# Tuning a nanobody against a tetratricopeptide repeat protein

The target is a tetratricopeptide repeat family protein from Synechococcus, possibly a single domain of it. Every structure and outcome here is a model's prediction, plausible but untested by experiment.

Target sequence: MGKGQLTKAIGVGMGLVILSACRSSHLEADSCLADVEANALDRALQRCNRVVKAHPQDPRPRNDRFLLHTLLQNKQAACQDIAQAAALLQASGAKSHNDLRAEILVRADSCR

Starting nanobody: EVQLVESGGGLVQAGGSLRLSCVASGITLENSIMAWYRQPPGNERDWVATIFGDVTVYADSVKGRFTVSRDNAKNTLYLQMNSLEPEDTATYYCWDLNRRIWGQGTLVTVSS

This is the structural model for those sequences.
Amino acid sequence: MGKGQLTKAIGVGMGLVILSACRSSHLEADSCLADVEANALDRALQRCNRVVKAHPQDPRPRNDRFLLHTLLQNKQAACQDIAQAAALLQASGAKSHNDLRAEILVRADSCR
Amino acid sequence: EVQLVESGGGLVQAGGSLRLSCVASGITLENSIMAWYRQPPGNERDWVATIFGDVTVYADSVKGRFTVSRDNAKNTLYLQMNSLEPEDTATYYCWDLNRRIWGQGTLVTVSS
Repeated sequence: MGKGQLTKAIGVGMGLVILSACRSSHLEADSCLADVEANALDRALQRCNRVVKAHPQDPRPRNDRFLLHTLLQNKQAACQDIAQAAALLQASGAKSHNDLRAEILVRADSCR
Repeated sequence: EVQLVESGGGLVQAGGSLRLSCVASGITLENSIMAWYRQPPGNERDWVATIFGDVTVYADSVKGRFTVSRDNAKNTLYLQMNSLEPEDTATYYCWDLNRRIWGQGTLVTVSS
């Protein structure tokens, strides 16, 4: 039991900005569809639920969850997600990429 | 380099049928969430259908008339369109939803 190299790194870190950056990097806003498999859609949905919670003001994970719910034939849940994605897109003004806006609007229209 | 090439469009009378093809290179359709979209002249894109693994989902406007299928050996996606109506007139696009890549489109014109 002859080493403790972890001790000196802990004693120095104090910048609040550094800690904020580290906390935000675990669940990327565009990661809902990463490595998704057709026979594991429920697992992909559960992961995307965590992404949505981590990025509540980003329309992208709700737009991705629309697709997962659609594939799971959860039409009402899909349409709730895309309505929220569209609302977030509207609130962001001109910050959204044109392709994302077009995709969200097409999906919202598919909900009647 | 990824390419999706749609073909099989043309002029058809109402009540007729067409089959569209989408040949992929640089990706494997078997592992992709694939979709058909269409853009009526002068209008926004509409979603038509999505396929992933054994799951297929259709827009209400085409359900029962259109069928999506995939030939993994030819790396080709198909859209069988039956009972065509003038409202089905559009440029049809094949999309890879994982990579957000689409083809050039193929025009379908349904005359009354």

Residues are numbered sequentially along each chain, not by an antibody scheme.

The starting design sits on a largely helical surface. In its CDR2 loop, Phe52 rests against target Val36, Glu37, Ala38, Leu41 and Leu71, while Val55 touches Leu71 and Val57 touches Thr70. Ile33 in CDR1 covers target Leu67 and Leu71. In CDR3, Leu97 also meets Leu67, and Arg100 forms salt bridges with target Asp64 and Glu103. From the framework, Tyr37 contacts target Val106, Asp60 pairs with Lys75, and Asp46 lies near the similarly charged Asp109.

Each mutant is built on and compared with the baseline, the best design so far. Edited positions always belong to the binder.

## Glycine 53 to arginine, arginine 100 to lysine

With these edits, predicted affinity falls sharply, and the model cannot place the binder reliably. Gly53 in CDR2 only grazes target Ala38, where arginine may not fit. Lysine keeps the charge of Arg100 but is shorter and may struggle to bridge target Asp64 and Glu103. Either edit could be responsible.

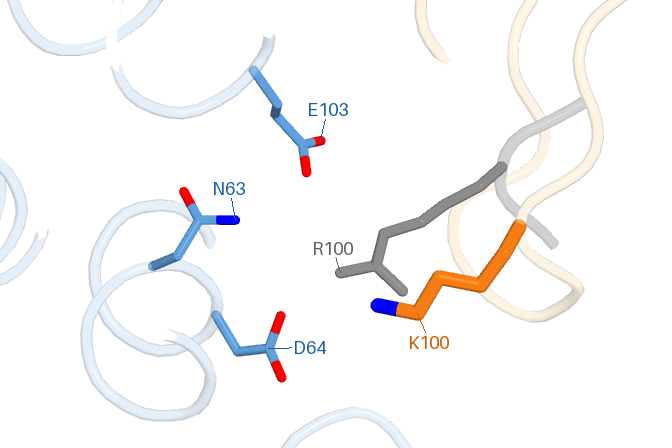
Arginine 100 to lysine near target Asn63, Asp64 and Glu103, with the old side chain gray, the new one orange and target residues blue. Each close-up shows one of several predicted models, with close polar atoms joined by dashes; a bond that most other predictions lack is treated as absent in the text.

## Phenylalanine 52 to isoleucine, leucine 97 to tyrosine

Relative to the baseline, this pair makes the predicted interaction much weaker, with no dependable docking. Isoleucine lacks the flat ring that spans the target patch from Val36 to Leu71, and tyrosine adds bulk beside target Leu67. Their effects cannot be separated.

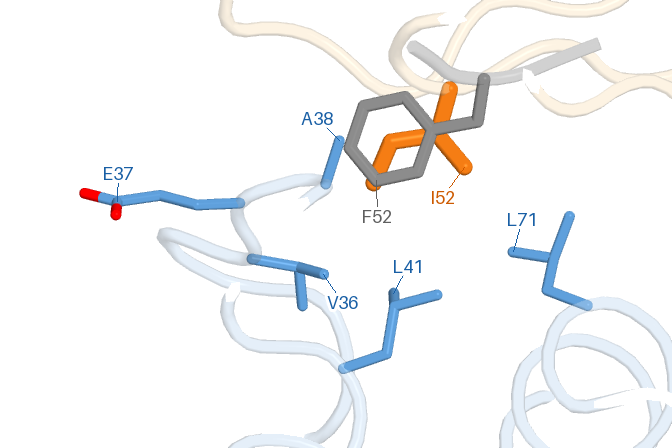
Phenylalanine 52 to isoleucine, with target Val36, Glu37, Ala38, Leu41 and Leu71.

## Phenylalanine 52 to tyrosine, glycine 53 to valine

The computed outcome for these edits is a large loss, and the binder's position is again uncertain. Tyrosine brings a hydroxyl to a mostly nonpolar patch, while valine stiffens the backbone and takes up space near target Ala38. Either might disturb how CDR2 sits.

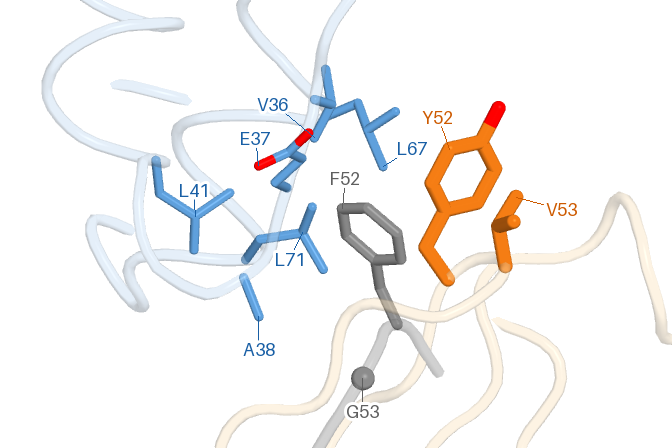
Phenylalanine 52 to tyrosine and glycine 53 to valine, with target Val36, Glu37, Ala38, Leu41, Leu67 and Leu71.

## Valine 55 to isoleucine, leucine 97 to aspartate

For predicted binding, this combination is beneficial. The longer Ile55 shifts its contact from target Leu71 to Ala38 and Leu41. Asp97 still touches target Leu67 and adds a salt bridge to Arg107, although it also approaches the negative Glu103. Either change could supply the gain, and both enter the baseline.

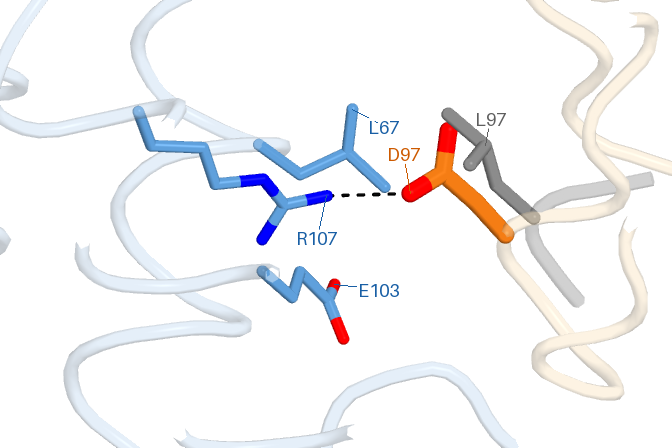
Leucine 97 to aspartate, with target Leu67, Glu103 and Arg107.

## Valine 57 to leucine, aspartate 97 to glutamine

With these edits, modelled affinity falls. Leu57 lies more firmly against target Thr70 and Leu71. Gln97 trades the salt bridge for hydrogen bonds to target Glu103 and Arg107, and reaches target Leu33. These contacts look attractive, but binder Ile55 loses target Leu41, so the larger side chains may displace the loops.

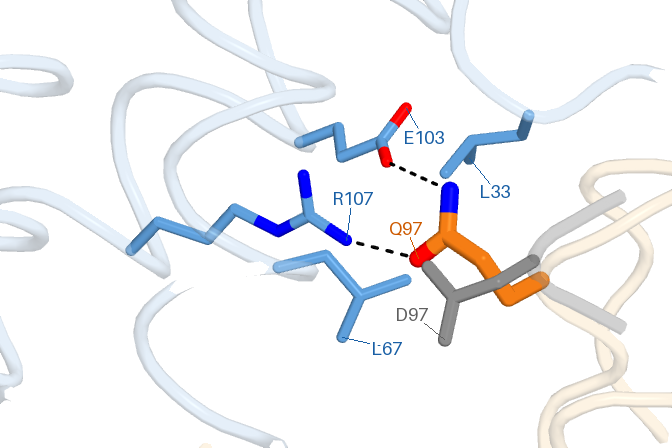
Aspartate 97 to glutamine, with target Leu33, Leu67, Glu103 and Arg107.

## Serine 32 to alanine, aspartate 97 to tyrosine

Against the baseline, this mutant is predicted to bind more weakly. Position 32 in CDR1 makes no lasting target contact in either form. Tyr97 leans on target Leu67 and Arg107 but gives up the salt bridge, a likely cost, though an indirect effect of Ala32 remains possible.

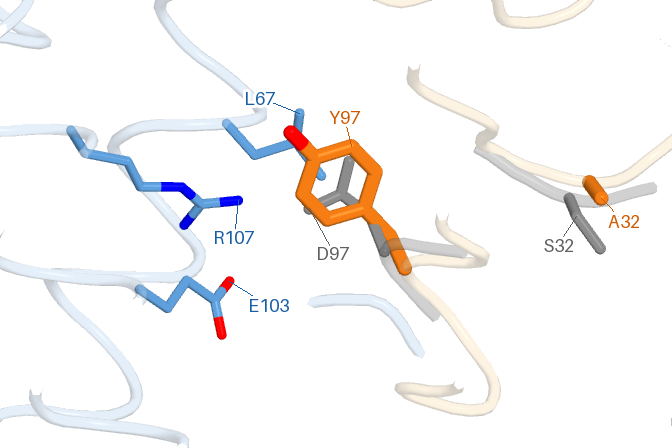
Aspartate 97 to tyrosine and serine 32 to alanine, with target Leu67, Glu103 and Arg107.

## Aspartate 97 to asparagine

The predicted result of this single edit is a gain. Asparagine keeps the contact with target Leu67 and hydrogen bonds to Arg107. It is about the size of aspartate but neutral, so relief of the repulsion from target Glu103 plausibly outweighs the lost salt bridge. In the framework, Trp47 gains a backbone hydrogen bond to target Ser110, and Glu44 settles against target Asp109 despite their like charges. Asn97 joins the baseline.

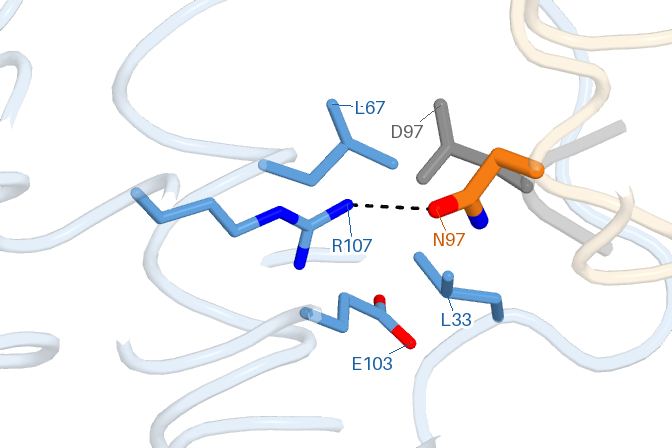
Aspartate 97 to asparagine, with target Leu33, Leu67, Glu103 and Arg107.

## Phenylalanine 52 to leucine, asparagine 97 to leucine

These edits are detrimental to computed binding. Leu52 retains target Ala38 and Leu71 but no longer reaches Val36, Glu37 or Leu41. Leu97 touches target Leu67 but cannot hydrogen bond to Arg107. Binder Glu44 and Arg45 also lose contact with target Asp109 and Val106, respectively. Both edits may contribute.

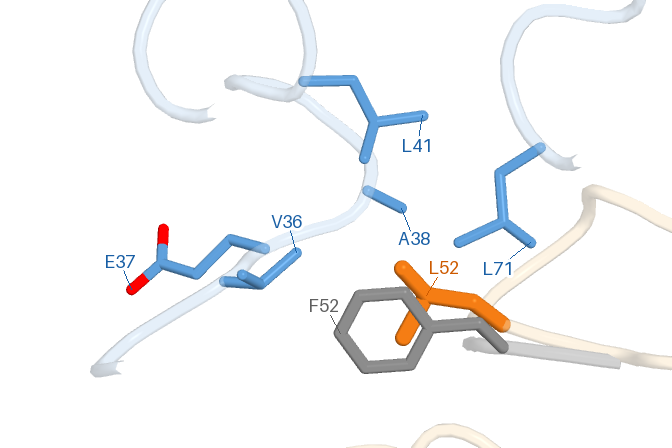
Phenylalanine 52 to leucine, with target Val36, Glu37, Ala38, Leu41 and Leu71.

## Asparagine 97 to tyrosine

With this edit alone, predicted affinity drops steeply. Tyr97 touches target Leu33, Leu67 and Arg107 and even keeps a hydrogen bond to Arg107, but binder Trp47 loses its bond to target Ser110. The ring may be too bulky to let the binder seat properly. More contact at one position need not improve the whole interface.

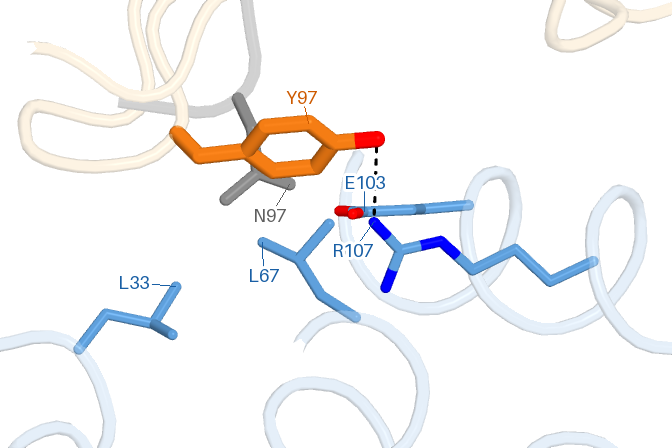
Asparagine 97 to tyrosine, with target Leu33, Leu67, Glu103 and Arg107.

## Isoleucine 33 to valine, asparagine 97 to aspartate

Compared with the baseline, this pair makes the modelled interaction far weaker. The shorter Val33 keeps target Leu67 but loses Leu71, which binder Val57 also stops touching. Asp97 restores both the salt bridge to target Arg107 and the repulsion from Glu103. Aspartate has already fared worse than asparagine here, and thinner coverage of Leu71 may add to the cost.

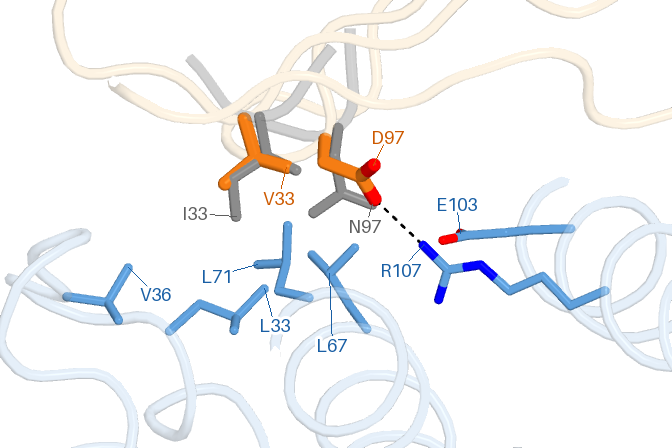
Asparagine 97 to aspartate and isoleucine 33 to valine, with target Leu33, Val36, Leu67, Leu71, Glu103 and Arg107.

## Threonine 50 to serine, valine 57 to glycine

The predicted outcome for these CDR2 edits is a heavy loss, with no trustworthy binding arrangement. In the baseline, Thr50 only brushes target Leu67 and Leu71, while Val57 lies against Thr70, Leu71 and Gln73. Removing the valine side chain probably costs packing and rigidity, though serine may share the blame.

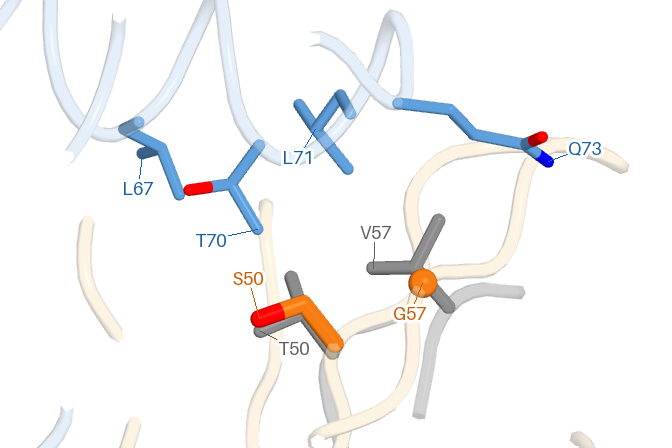
Valine 57 to glycine and threonine 50 to serine, with target Leu67, Thr70, Leu71 and Gln73.

## Asparagine 97 to lysine

For modelled binding, lysine is detrimental. It touches target Leu33 and gives up both Leu67 and the hydrogen bond to Arg107. Binder Thr50 and Trp95 pick up target Leu71 and Leu67, respectively, while Val57 loses Thr70. A long, positive side chain seems poorly suited to a site beside an arginine.

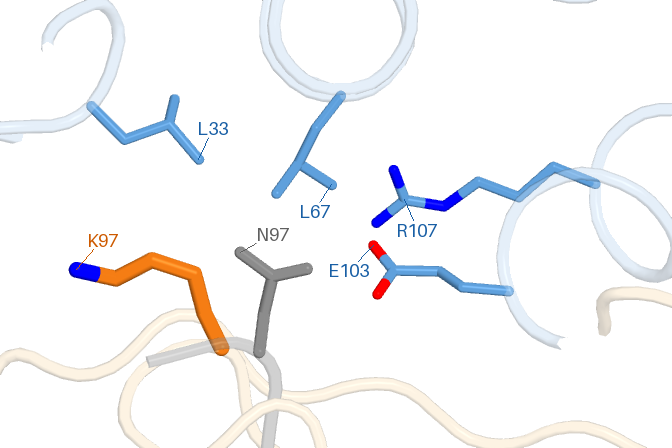
Asparagine 97 to lysine, with target Leu33, Leu67, Glu103 and Arg107.

## Tryptophan 95 to arginine, asparagine 98 to leucine

With these CDR3 edits, predicted affinity rises. Trp95 merely rests against target Glu103, whereas Arg95 forms a salt bridge with it, despite the nearby positive Arg107. Asn98 has no stable partner, but Leu98 reaches the hydrophobic target residues Leu33 and Val36. Binder Ile55 also regains target Leu71, while Glu44 and Arg45 lose their contacts. Both edits suit their surroundings and enter the baseline, with the credit unresolved.

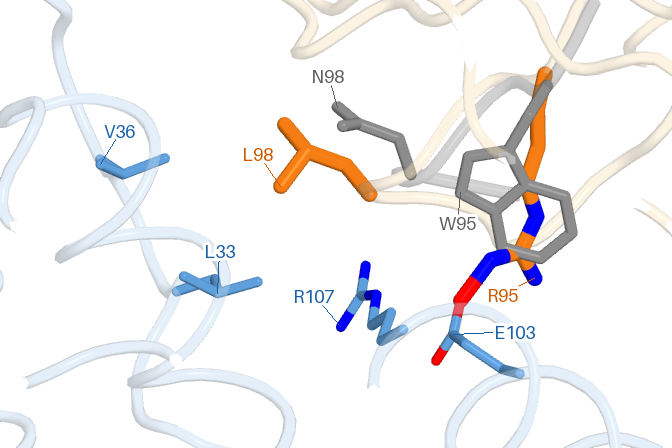
Tryptophan 95 to arginine and asparagine 98 to leucine, with target Leu33, Val36, Glu103 and Arg107.

## Isoleucine 55 to threonine

Relative to the baseline, threonine leaves the predicted interaction about as strong. It loses target Leu41 and only skims Leu71, and binder Asn97 loses its hydrogen bond to target Arg107. The contacts do not explain why this costs so little. The baseline keeps Ile55.

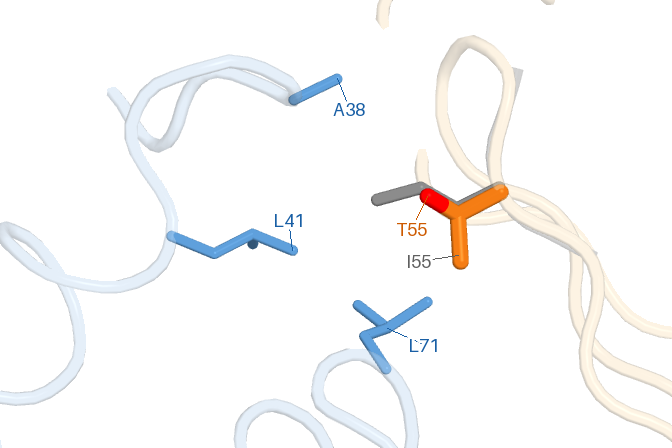
Isoleucine 55 to threonine, with target Ala38, Leu41 and Leu71.

## Glycine 53 to isoleucine, asparagine 97 to phenylalanine

The computed outcome for this mutant is a large loss. Ile53 presses against target Ala38, and Phe97 keeps Leu67 without bonding to Arg107. Elsewhere, binder Tyr37 loses target Val106, Ile55 loses Leu41, and Asp60 loses its salt bridge to Lys75. Such scattered losses suggest that added bulk at one or both positions shifts the whole binder.

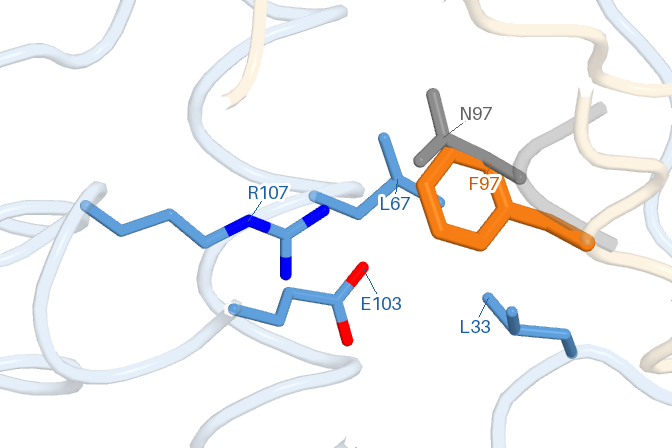
Asparagine 97 to phenylalanine, with target Leu33, Leu67, Glu103 and Arg107.

## Isoleucine 33 to valine, arginine 95 to lysine

For predicted binding, this pair is roughly neutral. Val33 reaches both target Leu67 and Leu71 this time, so its effect may depend on context. Lys95 preserves the salt bridge to target Glu103. New framework contacts, including a salt bridge from Asp46 to target Arg112, may offset lost contacts with target Val36 and Lys75 and that of Ile55 with Leu71. Neither edit is carried forward.

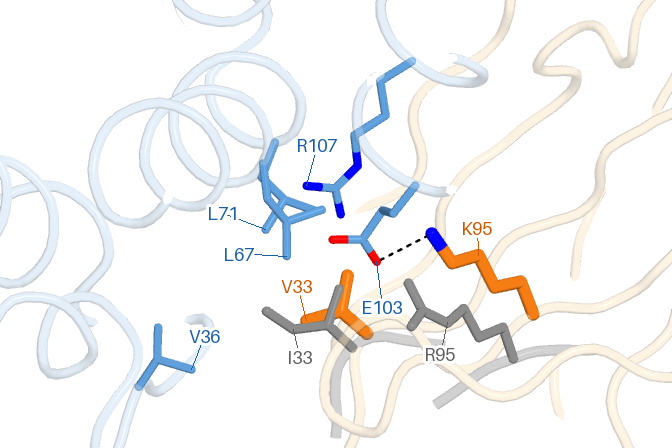
Isoleucine 33 to valine and arginine 95 to lysine, with target Val36, Leu67, Leu71, Glu103 and Arg107.

## The final design

The best design carries valine 55 to isoleucine, tryptophan 95 to arginine, leucine 97 to asparagine and asparagine 98 to leucine. It is predicted to bind far better than the start, with a confidently modelled interface.

Final nanobody: EVQLVESGGGLVQAGGSLRLSCVASGITLENSIMAWYRQPPGNERDWVATIFGDITVYADSVKGRFTVSRDNAKNTLYLQMNSLEPEDTATYYCRDNLRRIWGQGTLVTVSS

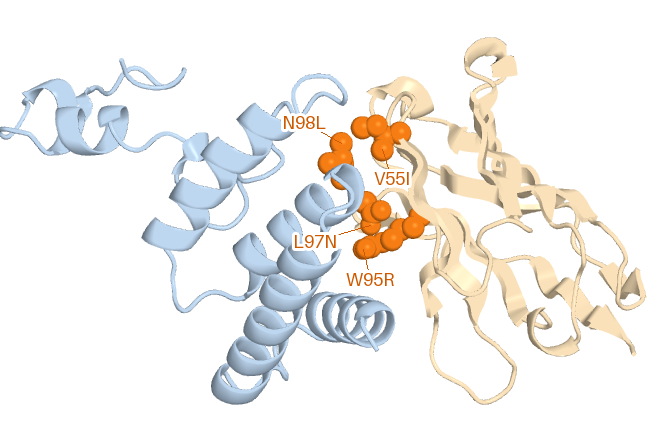
The final complex, with the target pale blue, the binder pale orange and side chains that differ from the start as orange spheres.

## What this target wants from a binder

The predictions favor hydrophobic coverage of target Val36, Leu41, Leu67 and Leu71. Binder Phe52 spans much of this surface, supported by Ile33 and Val57, while Leu98 extends coverage to target Leu33. Position 55 accepts threonine as well as isoleucine. Every mutant that replaces Phe52, Gly53 or Val57 fares worse, so they are prudent to keep, although each is tested only alongside another edit.

At the charged patch, the predictions favor positive side chains facing target Asp64 and Glu103: arginine at binder position 100, and arginine or apparently lysine at 95. Framework Tyr37 and Asp60 add support at target Val106 and Lys75.

Binder position 97, among target Leu67, Glu103 and Arg107, does best with small, neutral, polar asparagine. The predictions argue against a charge of either sign there, and especially against an aromatic ring.